# Minibinder designs against a bacterial methylated-DNA–[protein]-cysteine S-methyltransferase

A phenylalanine stands out on a strand near the N terminus of this target, a bacterial DNA repair enzyme called methylated-DNA–[protein]-cysteine S-methyltransferase. Every structure and every verdict on binding here came from computation, not experiment.

Target sequence: MSLKSTFLDTPLGSMLAISDEEKLYLLDFAESKGLERKIKILKVKTKLPIIDGNTKPISSVEKELKSYFDGNLQKFNTSLRLVGSEFQKLVWEKLMNVPYGETRSYFTQAKAVGKETAYRAVANANGANRFAIIIPCHRIINNNGELGGYGSGLHRKKWLIEHERKFTTN

Starting binder: DGPTPEERRLQRQMGAAVRQYRRARDQGEPPAVREAYLDEQLRLAELLNPEGAPYLRRKLRELREDQ

Computed backbone of the complex, before any changes:
């Protein structure tokens, strides 16, 4: 049993996808600051080798990414395997409830996971996100409207927010 | 603001290198062909973000060592 990895091209740059034969484990920009750490965590937690190759989940997310960037997809259906702490999984699952084209504050996010006084821990879990775009940590911004952080660069965060707003019916 | 015209051009070249790598891999071409396309990906990534490609450097090193 092995995990397979493939780079995908997108308008925002190359993305690395990692999956088994059934579920996607990682989707992140190749230039993301934390990418090597996320891959190392996957290797440790799964105890599986990662080899170059394609899978049905990788092909599925590639098709969905093309539709997303064309403005024709708001919800991804590629099956995910969440690898992380129970707290990280809770944060990531709640993030998937933030609607396409909308944003929320870090404070509102922390409240949604029951940690309103520990927003820093929630922000750290956002940075550990294994699934750029699909789990929409880009939709979380500061209360004052400023972007906050994004491991793949604030230019990508801004682009994703504006892209989704552009294709949201008013 | 968004990417400059030069950045968009480099991103298109990156996309082509990614697709060429995948084609070479899927068609079973010699490892040197995949290496060339991965090296091109690294060159382009460094032009787009000089600090942003440590995983590509590692992958290229591993491919060369497996020769």
């Amino acid at each position: 049993m092995s995990l397979k990895s493939t780079f995908l091209d997108t308008p925002l740059g190359s993305m690395l996808a990692i999956s088994d034969e059934e579920k996607l484990y990682l989707l992140d920009f190749a230039e993301s600051k934390g990418l090597e750490r996320k891959i190392k965590i996957l290797k440790v937690k799964t105890k599986l080798p990662i080899i170059d190759g394609n899978t049905k989940p990788i092909s599925s997310v590639e098709k969905e990414l093309k539709s997303y960037f064309d403005g024709n997809l708001q919800k991804f259906n590629t099956s995910l395997r969440l690898v992380g702490s129970e707290f990280q999984k809770l944060v990531w699952e709640k993030l998937m409830n933030v609607p396409y084209g909308e944003t929320r504050s870090y404070f509102t996010q922390a409240k949604a996971v029951g940690k309103e006084t520990a927003y820093r821990a929630v922000a750290n879990a956002n940075g550990a996100n294994r699934f750029a775009i699909i789990i929409p940590c880009h939709r979380i911004i500061n209360n004052n409207g400023e972007l906050g952080g994004y491991g793949s660069g604030l230019h990508r965060k801004k682009w994703l927010i504006e892209h989704e707003r552009k294709f949201t019916t008013n | 603001d968004g990417p400059t015209p030069e950045e968009r051009r480099l991103q298109r070249q990156m996309g082509a290198a990614v697709r060429q790598y995948r084609r070479a891999r899927d068609q079973g071409e010699p490892p040197a062909v995949r290496e060339a396309y991965l090296d091109e990906q690294l060159r382009l990534a460094e032009l787009l973000n000089p600090e942003g490609a440590p995983y590509l450097r590692r992958k290229l090193r591993e491919l060369r060592e497996d020769q």

The 67-residue starting binder had no reliable predicted pose. Each round mutated the working design, the best so far, and was judged against it.

## 1. Binder positions 1 and 11

Methionine in place of Asp1, with arginine in place of Gln11, ranked better, and both were kept. A pose emerged with Arg11, on helix 1, against the target's Gly13 and near the like charge of its Arg156. Met1 made no lasting contact, though neither mutation was tested separately.

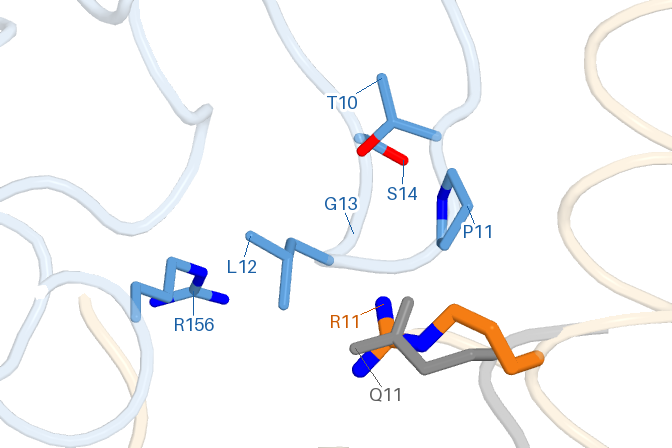
Arginine in place of Gln11 near the target's Gly13 and Arg156, with the old side chain gray, the new one orange and target residues blue. The close-ups each come from a single predicted structure, whose polar contacts are dashed; the discussion ignores those that don't recur across predictions.

## 2. Binder positions 18 and 22

Threonine in place of Val18 and tyrosine in place of Arg22 underperformed badly in silico. Val18 had rested on the target's Phe7 and Leu8, while Arg22 had lain against Thr6 and formed a salt bridge with Glu62. No reliable pose remained, perhaps through the added polarity, the lost charge or both.

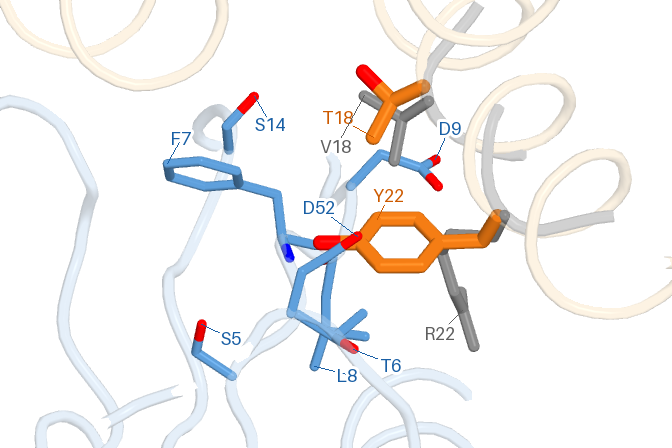
Threonine and tyrosine in place of Val18 and Arg22, overlaid on the earlier pose near the target's Thr6, Phe7 and Leu8.

## 3. Binder positions 14 and 18

With glutamate in place of Met14 and isoleucine in place of Val18, the design was expected to be a much stronger binder, and both were carried forward. Isoleucine, one carbon larger, kept the target's Phe7 and Leu8 and also reached Asp9. Met14 had grazed the target's Ser14, and Glu14 brushed both that residue and Gly13. Fuller packing may have helped, but the credit belonged to the pair.

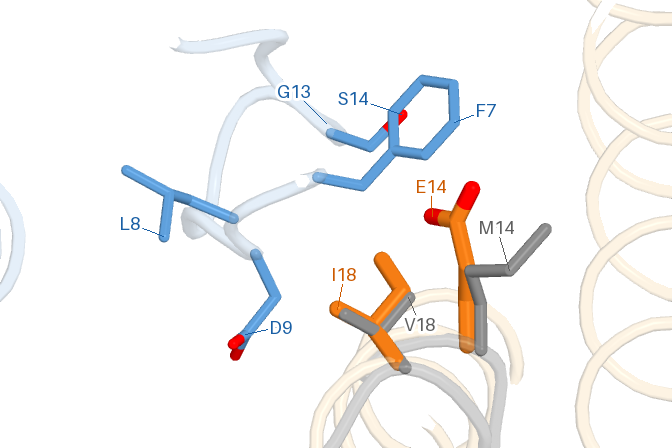
Glutamate and isoleucine in place of Met14 and Val18, beside the target's Phe7, Leu8, Asp9, Gly13 and Ser14.

## 4. Binder position 56

Methionine in place of Leu56 outperformed the working design in silico and was adopted. Both side chains, on helix 3, lay against the target's Phe7 and Ala30. The binder's Ala53 gained contact with Ala30, while its Ile18 left Phe7. Flexible, unbranched methionine may have let this hydrophobic patch settle more comfortably.

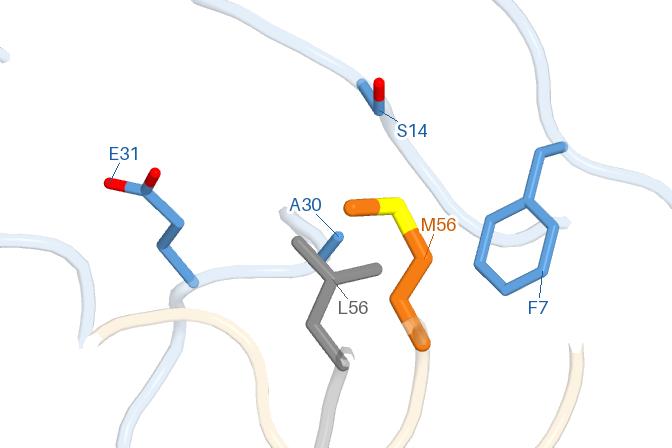
Methionine in place of Leu56, near the target's Phe7 and Ala30.

## 5. Binder position 53

Glutamine in place of Ala53 ranked worse. This loop residue gave up the target's Ala30 and Glu31 for Lys33. The binder's Ile18 and Leu60 picked up Phe7, but its Tyr55 lost Phe7 and Leu16, suggesting that the longer side chain disturbed neighboring packing.

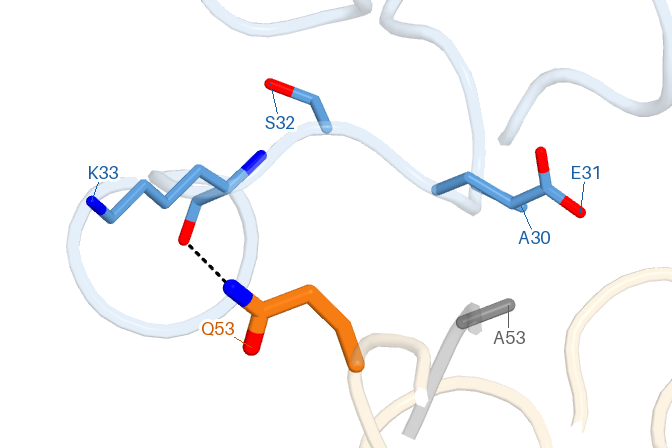
Glutamine in place of Ala53, near the target's Ala30, Glu31 and Lys33.

## 6. Binder position 58

A much weaker binder was expected with tyrosine in place of Arg58. The helix 3 arginine had formed a salt bridge with the target's Glu36, whereas neutral tyrosine only grazed Lys43. New contacts elsewhere, including a bridge from the binder's Arg11 to the target's Glu31, apparently did not compensate.

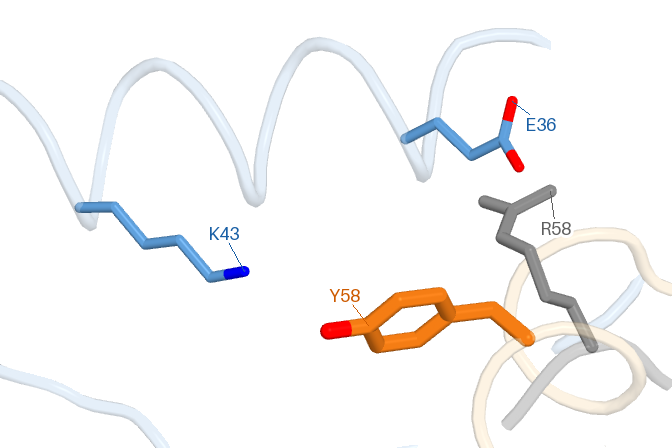
Tyrosine in place of Arg58, with the target's Glu36 and Lys43.

## 7. Binder position 53

Tyrosine in place of Ala53 ranked far worse. It kept the target's Ala30 and Glu31 and even added a hydrogen bond to Glu31. However, the binder's Arg19, Met56 and Leu63 came away from Asp9, Ala30 and Asp52, respectively. As with glutamine, extra bulk here seemed to unsettle packing elsewhere.

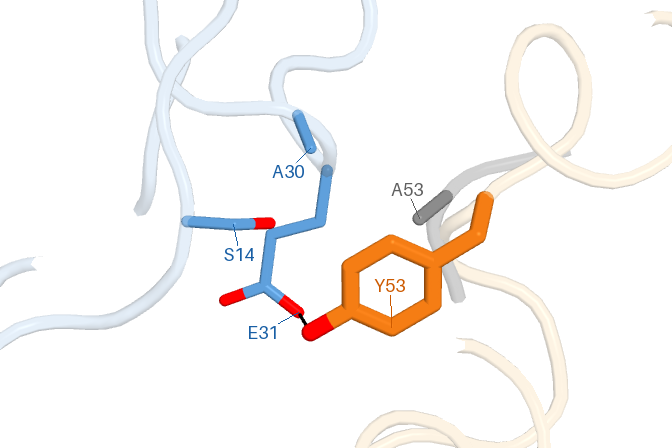
Tyrosine in place of Ala53, beside the target's Ala30 and Glu31.

## 8. Binder position 56

With glutamate in place of Met56, the design underperformed by a wide margin in silico and could not be placed reliably. Methionine, like leucine, had offered a nonpolar surface to the target's Phe7 and Ala30. A carboxylate there would probably be costly to strip of water.

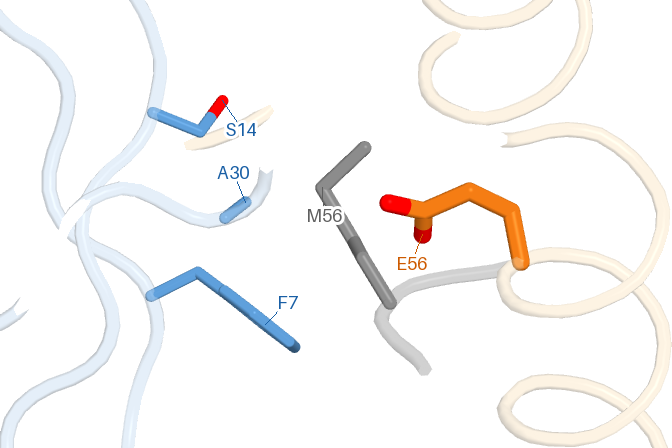
Glutamate in place of Met56, overlaid on the earlier pose near the target's Phe7 and Ala30.

## 9. Binder position 55

Histidine in place of Tyr55 was expected to make a far weaker binder. From helix 3, tyrosine had spanned the target's Phe7, Leu16, Leu35, Glu36 and Ile39. Histidine merely skimmed Glu36, the pose shifted, and the binder's Ala53 and Lys59 lost their packing. The smaller, more polar ring probably could not fill this largely hydrophobic surface.

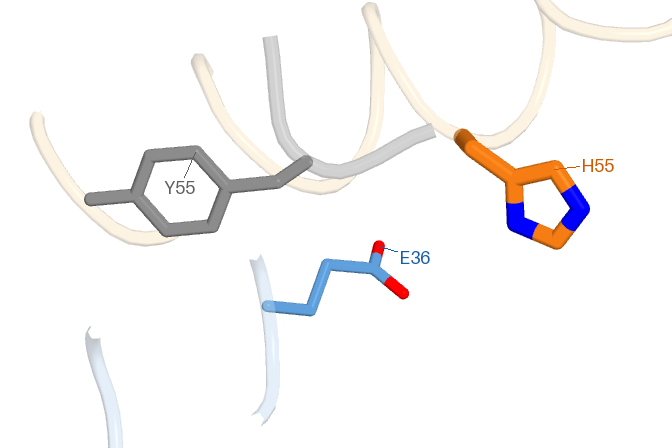
Histidine in place of Tyr55 near the target's Glu36, with the old binder overlaid on the new pose.

## 10. Binder positions 14 and 25

Isoleucine in place of Glu14, together with histidine in place of Arg25, ranked far worse and left no dependable pose. In the working design, Glu14 hydrogen-bonded to the target's Ser14, which isoleucine's side chain cannot do. Arg25 had hydrogen-bonded to Thr6, rested on Asp52 and Gly53, and formed a salt bridge with Asp52. Either loss could have mattered.

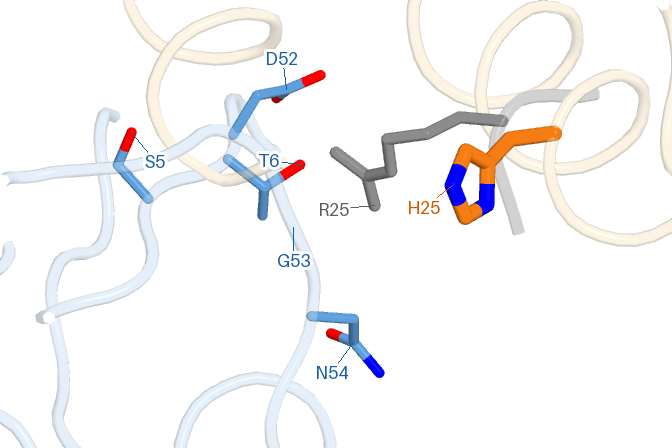
Histidine in place of Arg25, overlaid on the earlier pose near the target's Thr6, Asp52 and Gly53.

## 11. Binder positions 11 and 49

Serine in place of Arg11 and tyrosine in place of Asn49 greatly underperformed in silico. Arg11 had leaned on the target's Gly13, while the loop residue Asn49 had only brushed Glu31. The pose became uncertain, and lost reach at one position could not be separated from added bulk at the other.

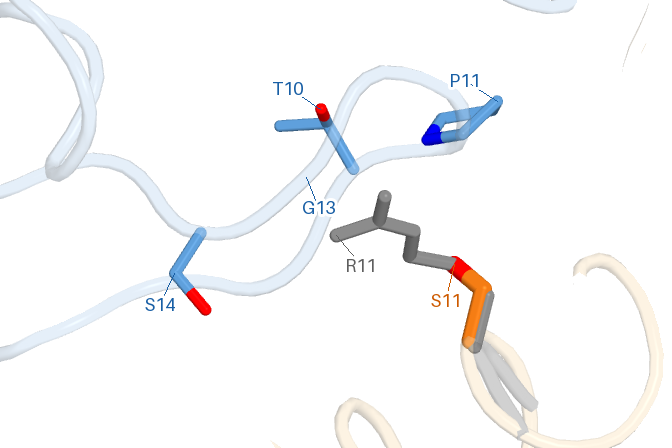
Serine in place of Arg11, overlaid on the earlier pose near the target's Pro11 and Gly13.

## 12. Binder positions 21 and 22

The design ranked far worse with serine in place of Tyr21 and methionine in place of Arg22, and no clear pose survived. Tyr21 had hydrogen-bonded to the target's Asp52, and Arg22 had paired with Glu62. Serine was probably too short for the first role, and methionine lacked the charge for the second.

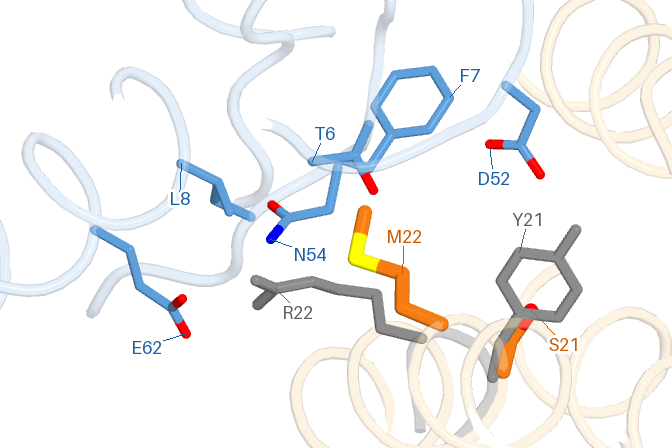
Serine and methionine in place of Tyr21 and Arg22, overlaid on the earlier pose near the target's Asp52 and Glu62.

## 13. Binder position 25

On its own, histidine in place of Arg25 was expected to give a much weaker binder. Shorter and mostly uncharged, it made only glancing contact with the target's Asp52, losing the salt bridge, the Thr6 hydrogen bond and the Gly53 packing. The binder's Ile18 also left Leu8. This mutation alone could therefore explain much of the decline in round 10.

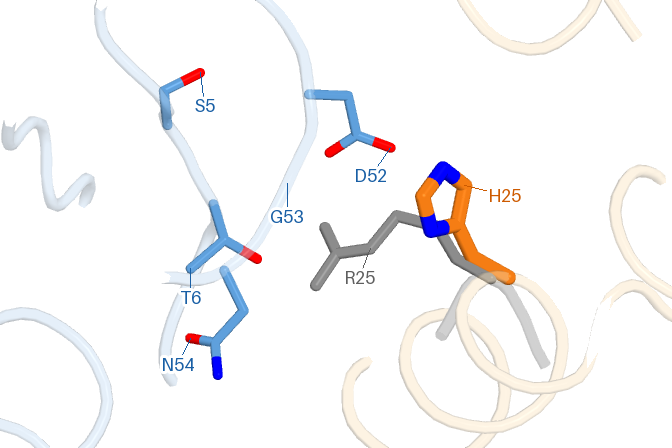
Histidine in place of Arg25, near the target's Thr6, Asp52 and Gly53.

## 14. Binder positions 18 and 49

Valine in place of Ile18, with threonine in place of Asn49, underperformed sharply in silico. Valine kept the target's Leu8 and Asp9 and added Phe7, while threonine turned a faint touch on Glu31 into packing and a hydrogen bond. That glutamate also bridged to the binder's Arg11 but lay near the like charge of its Glu14, and the binder's Ala53 lost Ala30. These mixed changes did not clearly explain so large a drop.

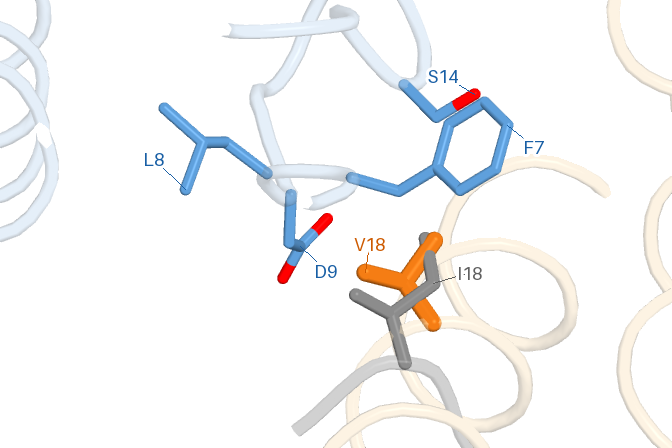
Valine in place of Ile18, beside the target's Phe7, Leu8 and Asp9.

## 15. Binder position 63

Glutamate in place of Leu63 ranked far worse, with no trustworthy pose. The helix 3 leucine had rested against the target's Asp52, so repulsion between carboxylates was a plausible cause.

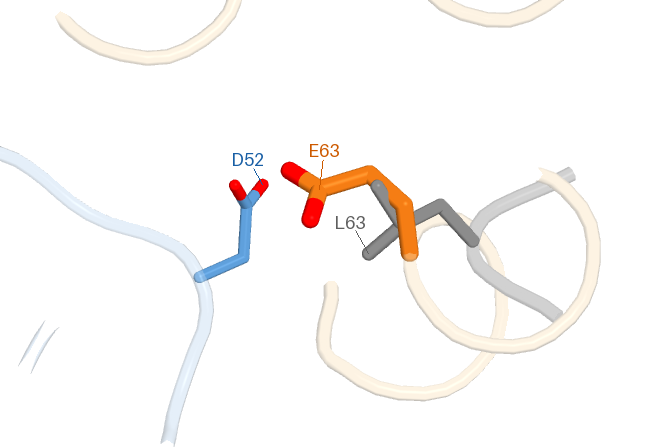
Glutamate in place of Leu63, overlaid on the earlier pose near the target's Asp52.

## 16. Binder position 11

With glutamate in place of Arg11, a far weaker binder was expected, and the pose was no longer reliable. Arginine had lain on the target's Gly13 near Arg156, so reversing its charge might have seemed helpful. That nearby charge did not explain the result. Designs with glutamine, serine or glutamate here all lacked a clear pose, suggesting a role for arginine's length or charge.

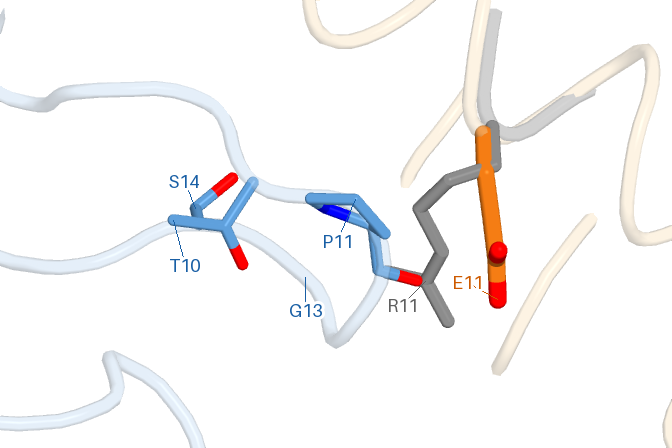
Glutamate in place of Arg11, overlaid on the earlier pose near the target's Pro11 and Gly13.

## The best design and what the predictions favor

The best design came from round 4, carrying Met1, Arg11, Glu14, Ile18 and Met56. It ranked far better than the start and had a confidently predicted interface.

Final binder: MGPTPEERRLRRQEGAAIRQYRRARDQGEPPAVREAYLDEQLRLAELLNPEGAPYMRRKLRELREDQ

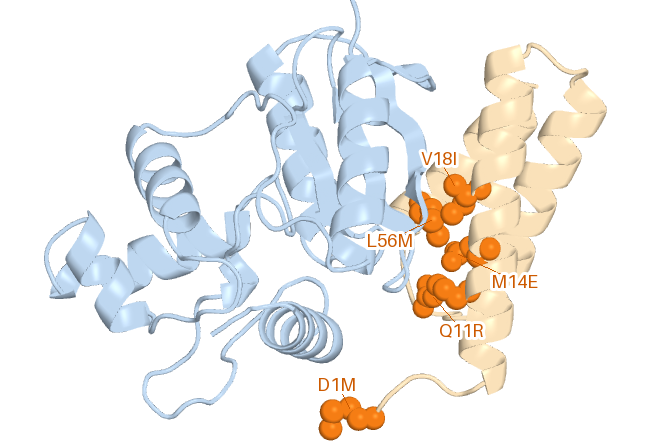
The final complex, with the target pale blue, the binder pale orange and side chains that differ from the start as orange spheres.

The predictions favored nonpolar cover around the target's Phe7. On the binder, that meant a large aromatic at 55 reaching Leu16, Leu35 and Ile39, methionine at 56 over Phe7 and Ala30, and a small residue at 53. Isoleucine at 18, against the target's Leu8 and Asp9, and glutamate at 14, bonded to its Ser14, were favored as a pair.

Around this patch, the predictions favored long, positive side chains facing the target's acids. The binder's Arg25 paired with Asp52 and its Arg58 with Glu36, each supported by a single mutation. Its Arg22 paired with Glu62 and its Tyr21 hydrogen-bonded to Asp52, but neither was changed alone, and its Arg19 bridge to Asp9 went untested. Arginine was also preferred at 11.

The mutations to avoid, by these predictions, were glutamate at binder positions 11, 56 or 63, bulk at 53, histidine at 25 or 55, and loss of the positive charge at 58.